Designing a minibinder against 3-oxoacyl-[acyl-carrier protein] reductase

The starting design is a 64-residue minibinder that lays one strand alongside a strand of its target and rests its sheet against the neighbouring helices. The target is 3-oxoacyl-[acyl-carrier protein] reductase from Gracilibacillus boraciitolerans, possibly just one domain of it. Every structure and effect described here is computed, not measured.

Target sequence: MTHRTLITGASGDIGKEIAMQFANQGHLLVLHYHHNRSAIDEIISKVPKEQILDIIQADLSVKEGLDQFLKLLPRQLDHFIFTSGFTYFGLFQDMTDQQMDNMLHLHLKAPPWKIVQHLIPDMLHQRIGKIVMITSIWG

Starting design: GKPEEYRNDDNEPIKMMIEEEDGEYLLIYRLNGNIFIEILDSKKEVKEELKELGITDFDYSKLN

Modelled complex:
Amino acid sequence: MTHRTLITGASGDIGKEIAMQFANQGHLLVLHYHHNRSAIDEIISKVPKEQILDIIQADLSVKEGLDQFLKLLPRQLDHFIFTSGFTYFGLFQDMTDQQMDNMLHLHLKAPPWKIVQHLIPDMLHQRIGKIVMITSIWG
Amino acid sequence: GKPEEYRNDDNEPIKMMIEEEDGEYLLIYRLNGNIFIEILDSKKEVKEELKELGITDFDYSKLN
Repeated sequence: MTHRTLITGASGDIGKEIAMQFANQGHLLVLHYHHNRSAIDEIISKVPKEQILDIIQADLSVKEGLDQFLKLLPRQLDHFIFTSGFTYFGLFQDMTDQQMDNMLHLHLKAPPWKIVQHLIPDMLHQRIGKIVMITSIWG
Repeated sequence: GKPEEYRNDDNEPIKMMIEEEDGEYLLIYRLNGNIFIEILDSKKEVKEELKELGITDFDYSKLN
């Protein structure tokens, strides 16, 4: 099974390392970045072209950017790695039991959860999916 | 379901919950500040994933 993997913040140190690890495992990649295209170009130079499904530039902190990003996403993604450093400060580290439950019932509106909500239907239909929200900037 | 805390082989806390519907399992857990969500296709896959996480005291009678 060839996995289809979205990495947000792929131009950051953590995102770049994750992209290389998944590429080495044979994953097909969708690479998102906001600012640093040269870091994306570095990843592309080291990964077979046929493993790069798409490269999407977007500002996920604004509604227009998030909406456009979601429209551009390929279908049937089965892995999603969110790397954000400080973008959603406190969101993941202090999550309460109620917030964990609310995540599944579409009550959370911050952009990483909007992306999860967009991806989950395909993952449930495929009966496979893995999502990682990384809050650490340590790379 | 209700999140519960477990300890892995390194004595690190894992806050975890599992939801089941129609033989499909949604595993949600927090480990070292990161959040993981996994869709698993069977009780066997749940057992394999919890073993990989180092969780040995999960009550599998809670799963259908």

Below, residues numbered up to 64 are the binder's, and those from 92 upward are the target's. Binder I35, I37 and I39 form backbone hydrogen bonds with target M133, I131 and G129, respectively. M17, L26 and I28 cover a helical patch of M100, M103 and L104. K15 forms a salt bridge with D97, as do E24 and D41 with R127. Each variant is made from the best design so far, called the working design.

1. How does G1D+I35L+E38S+D41E affect recognition of the target? Predicted recognition suffers. L35 keeps the backbone bond to M133 but trades F92 for M95 and W113. The short S38 largely lets go of K130, which pairs with binder E49 instead, while E41 still bridges to R127. Losing the F92 and K130 packing may outweigh the gains. The starting design stays.

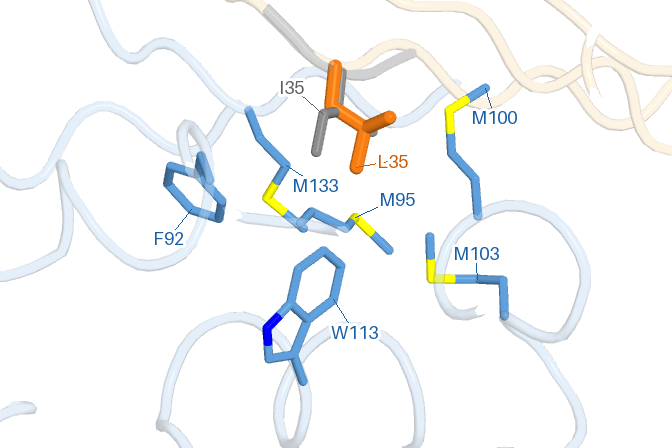
I35L beside target F92, M95, W113 and M133, with the old side chain gray, the new one orange and target residues blue. Dashes in these pictures mark polar contacts in a single prediction; the text goes by what most predictions agree on, which may be fewer bonds.

2. True or false: P3V+E24M+I35F+I39V costs the binder some binding. False; it is predicted to gain. F35 leaves F92 but reaches M95, M100, M103 and W113 while keeping M133, suggesting that the ring fills this hydrophobic pocket better. V3 adds contact with D101, M24 stays against L124 and R127 without the salt bridge, and V39 keeps its backbone bond. No change can be credited alone, and all enter the working design.

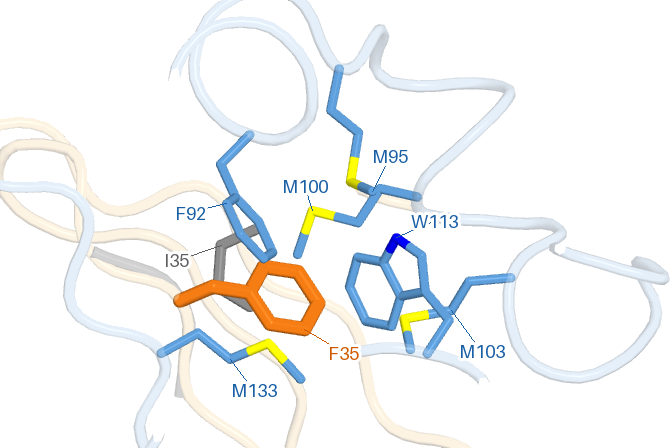
I35F among target M95, M100, M103, W113 and M133.

3. Consider G1E+F35Y+F36W+D41N. Does it raise, lower or preserve binding? It lowers predicted binding. Y35 hydrogen-bonds to the F92 backbone but loses M100, M103 and W113, perhaps because satisfying its hydroxyl draws the ring away. Binder R30 loses its own bond to F92. W36 adds contact with K130, and N41 replaces the R127 salt bridge with hydrogen bonds. The variant is dropped.

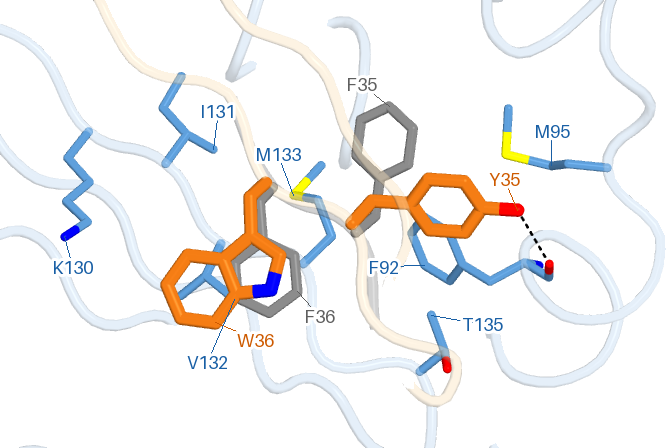
F35Y+F36W with target F92, M95, K130, V132 and M133.

4. What happens to binding with K2N+V3R+M24I+I37E? It is predicted to fall sharply, and nothing is kept. No reliable bound arrangement emerges, so only the old contacts offer clues. I37 lies against M103 and I131, where burying a glutamate would probably be costly. The contacts of K2 and V3 with D101 may also be disturbed.

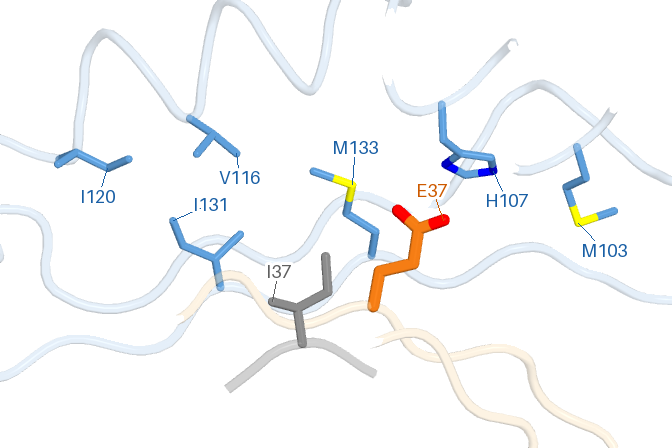
I37E with target M103, V116, I131 and M133.

5. Does G1D+E38D+D41R+K44Q help or hurt? It helps predicted binding and becomes the working design. D38 forms a salt bridge with K130, which E38 only rested against, a plausible source of the gain. R41 still lies against R127 without a salt bridge, so that bridge seems dispensable. D1 sits near the like-charged D97 and D101, and Q44 has no lasting target contact.

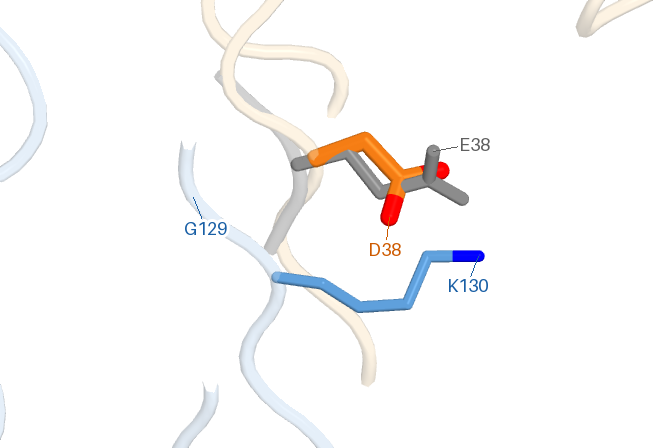
E38D beside target G129 and K130.

6. Would L26A+R30Q+F35Y+R41L bind more weakly than the working design, or more strongly? Far more weakly, by prediction, so it is set aside. The binder cannot be placed with confidence. Alanine shortens a side chain that touched L124, glutamine replaces the arginine bonded to the F92 backbone, and tyrosine brings a hydroxyl to the hydrophobic pocket. Any of these could contribute.

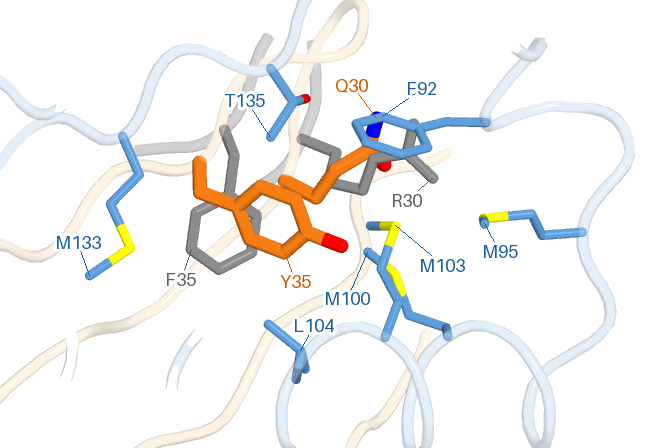
R30Q+F35Y with target F92, M95, M100, M103 and M133.

7. What does D1E+E21D+N34P+F36K do to recognition? Predicted recognition suffers badly, and the variant is discarded. Its position on the target is uncertain. In the working design, N34 bonds to the T135 backbone and F36 covers V132. Proline may distort the pairing strand, and lysine is probably a poorer cover for valine than an aromatic ring.

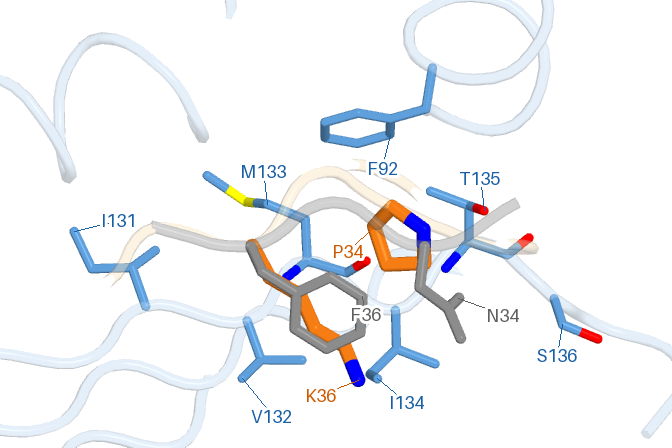
N34P+F36K laid onto the earlier design's pose, with target V132, I134 and T135.

8. True or false: Y6F+M24L+R30L+F36Y gives up some binding. True; a large loss is predicted. L30 touches M95 and M100 but cannot make arginine's side-chain hydrogen bond to the F92 backbone. That is the likeliest cause, since L24 and Y36 keep their predecessors' partners and F6 has no steady contact. The working design stands.

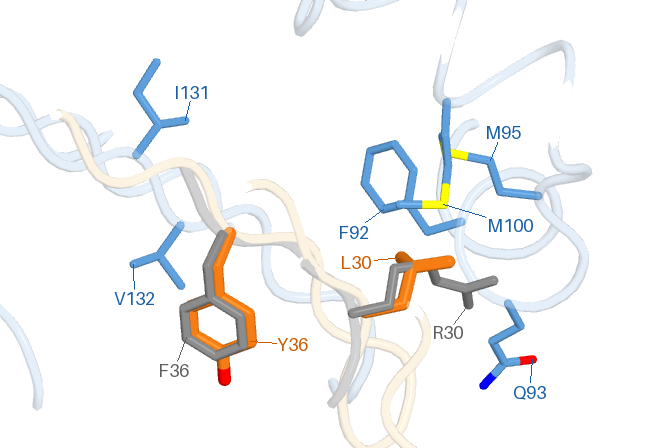
R30L+F36Y near target F92, M95, M100 and V132.

9. Consider E21Q+R30K+F35H+R41T. Is binding raised, lowered or preserved? It is greatly lowered in the prediction. K30 keeps the positive charge yet loses the F92 bond, suggesting that arginine's reach and shape matter. The smaller, more polar H35 loses M100, M103 and W113, and Q21 only grazes L124. None of these changes carries forward.

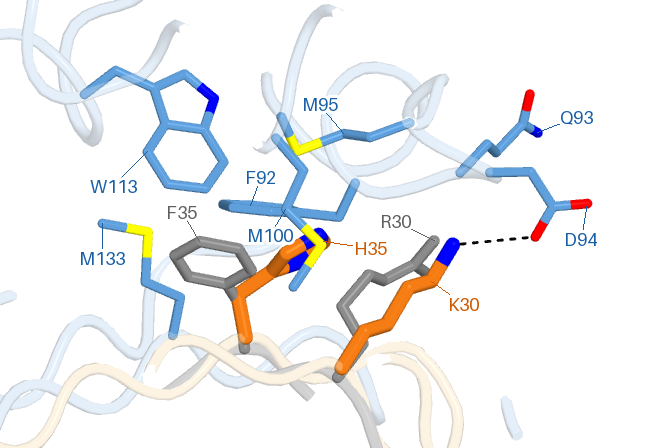
R30K+F35H with target F92, M95, M100, W113 and M133.

10. What happens to binding with E5N+E21K+D22E+F36Y? It is expected to go up, and this becomes the working design. Y36 covers V132 as phenylalanine did, K21 stays against L124, and N5 and E22 make little or no contact. Binder D1 no longer sits close to D97, which may ease repulsion, but the contacts do not clearly explain the gain.

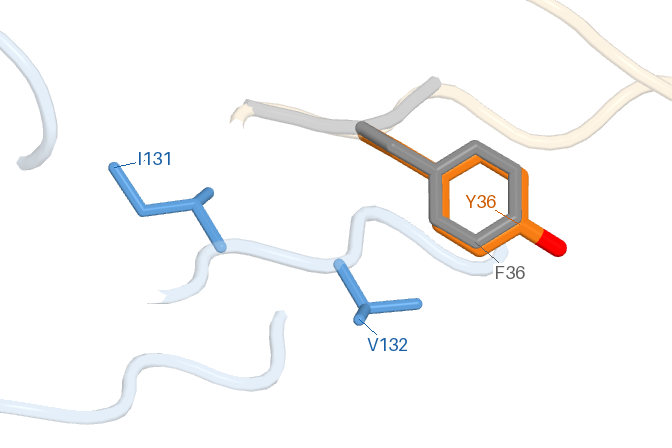
F36Y beside target I131 and V132.

11. Does D1Y+V3Y+R41D+E49W help or hurt? It hurts predicted binding severely and is dropped. Y3 keeps D97 and M100 but loses D101, while Y1 and W49 find no firm partner. F35 also loses the F92 contact it has in the working design. The bulky rings may shift the fit, and D41's restored salt bridge to R127 does not compensate.

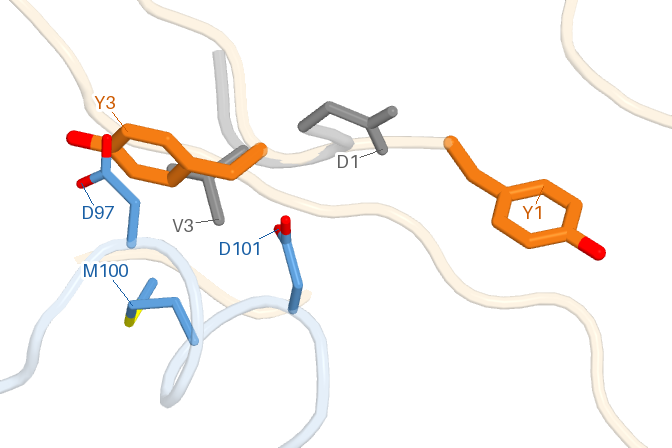
D1Y+V3Y near target D97, M100 and D101.

12. Would M17L+Y29R+R30V+E49D bind more weakly or more strongly? More weakly, the prediction says, so the working design stays. V30 loses the F92 bond and most of its contact with M100, again pointing to a role for arginine. L17 keeps M100 but not D101, R29 remains peripheral, and binder E19 loses a hydrogen bond to H105.

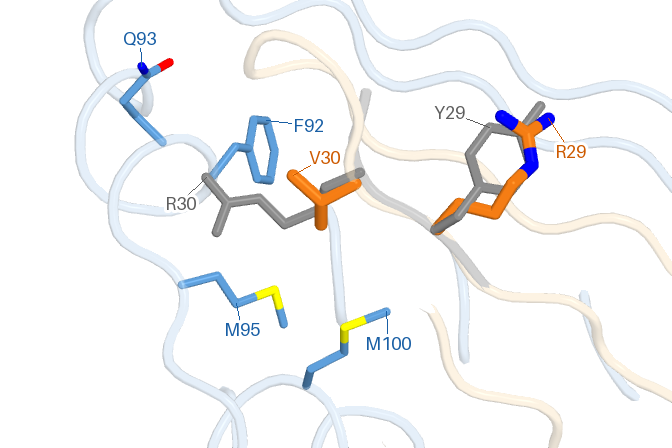
Y29R+R30V with target F92, Q93, M95 and M100.

13. How well is the target recognised after D1E+K15L+K21D+R41E? Much less well, as modelled. L15 exchanges the D97 salt bridge for packing against M100, D21 scarcely reaches L124, and E19 loses H105. E41 bridges to R127, but the lost contacts probably count for more. The variant is not kept.

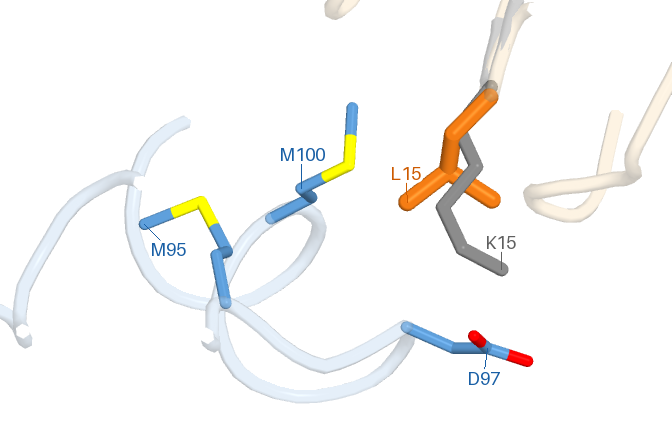
K15L beside target M95, D97 and M100.

14. True or false: E22K+Y29F+D38N+E49I costs binding. True; the computed loss is large, and the changes are discarded. N38 is about the size of aspartate but uncharged, and the K130 salt bridge disappears, suggesting that charge matters here. The other changed residues hardly meet the target, though E19 also loses H105 and R30 slips off M100.

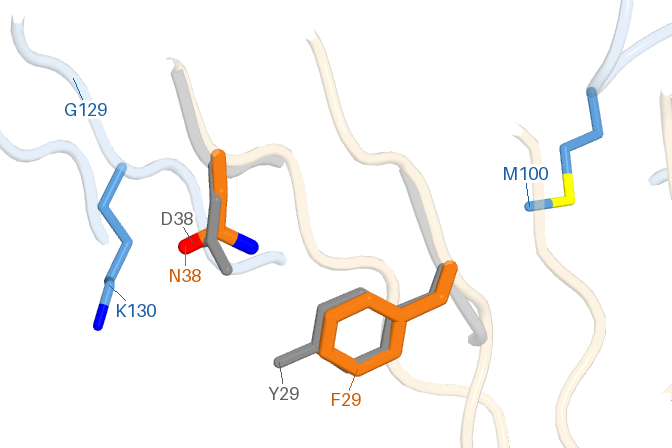
Y29F+D38N with target M100, G129 and K130.

15. Consider E22A+G33F+F35H+I37A. Does binding rise, fall or hold? It is predicted to fall steeply, leaving the working design unchanged. There is no dependable complex to inspect. H35 and A37 would both remove hydrophobic bulk near M103, and phenylalanine may strain the loop where the G33 backbone bonds to T135.

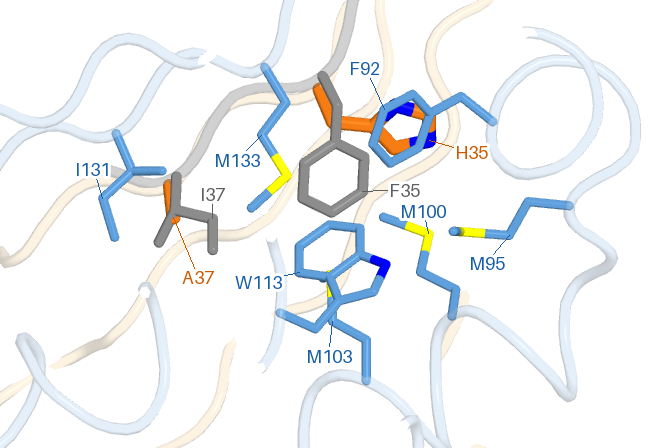
F35H+I37A among target F92, M103, W113, I131 and M133.

16. What becomes of binding with K15P+E19R+F35A+R41Y? It is expected to drop a long way, and the variant is set aside. No convincing placement is found. Alanine removes the pocket-filling ring, proline removes the charge paired with D97 and may disrupt its strand, and R19 replaces the glutamate bonded to H105. Their effects cannot be separated.

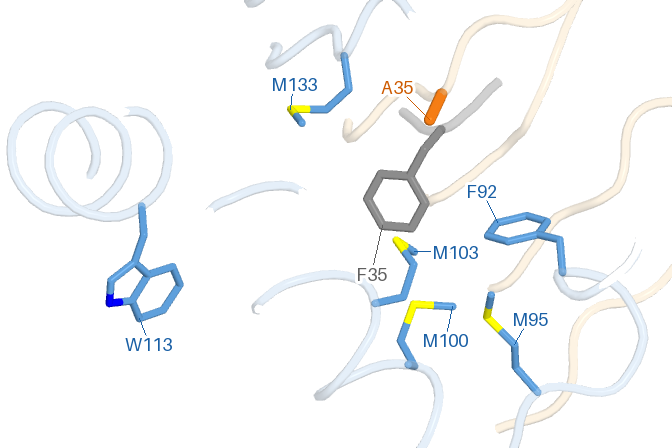
F35A among target F92, M95, M100, M103, W113 and M133.

The best design overall is variant 10, which also carries the changes from variants 2 and 5. It is predicted to bind far better than the start, with a confidently modelled interface.

Final design: DKVENYRNDDNEPIKMMIEEKEGMYLLIYRLNGNFYIDVLRSKQEVKEELKELGITDFDYSKLN

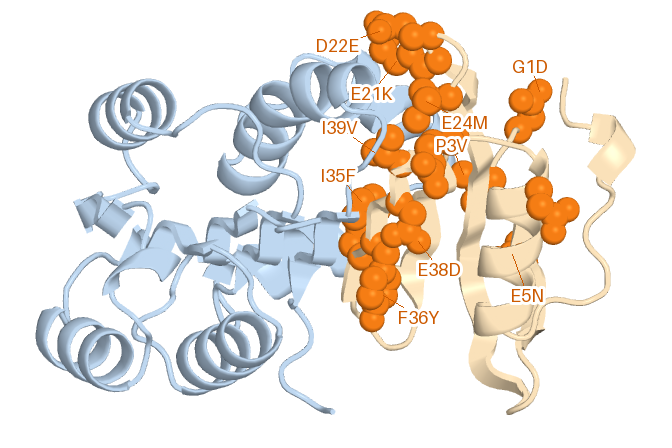
The whole final complex, with the target pale blue, the binder pale orange and side chains that differ from the start as orange spheres.

Because changes always come in groups, the preferences at each position are inferred. The predictions favor a binder strand paired with target G129, I131 and M133. It carries phenylalanine at 35 for the methionine-rich pocket by F92 and W113, isoleucine at 37 against M103 and I131, and a branched hydrophobic residue at 39. Phenylalanine or tyrosine at 36 covers V132, and nonpolar residues at 3, 17 and 28 cover M100.

Around this core, the predictions favor arginine at 30 for the F92 backbone, aspartate at 38 for K130, lysine at 15 for D97 and glutamate at 19 for H105. A salt bridge to R127 appears unnecessary. They disfavor small or polar residues at 35 and 37, even tyrosine at 35, along with proline in the contacting strands and every tested replacement of R30.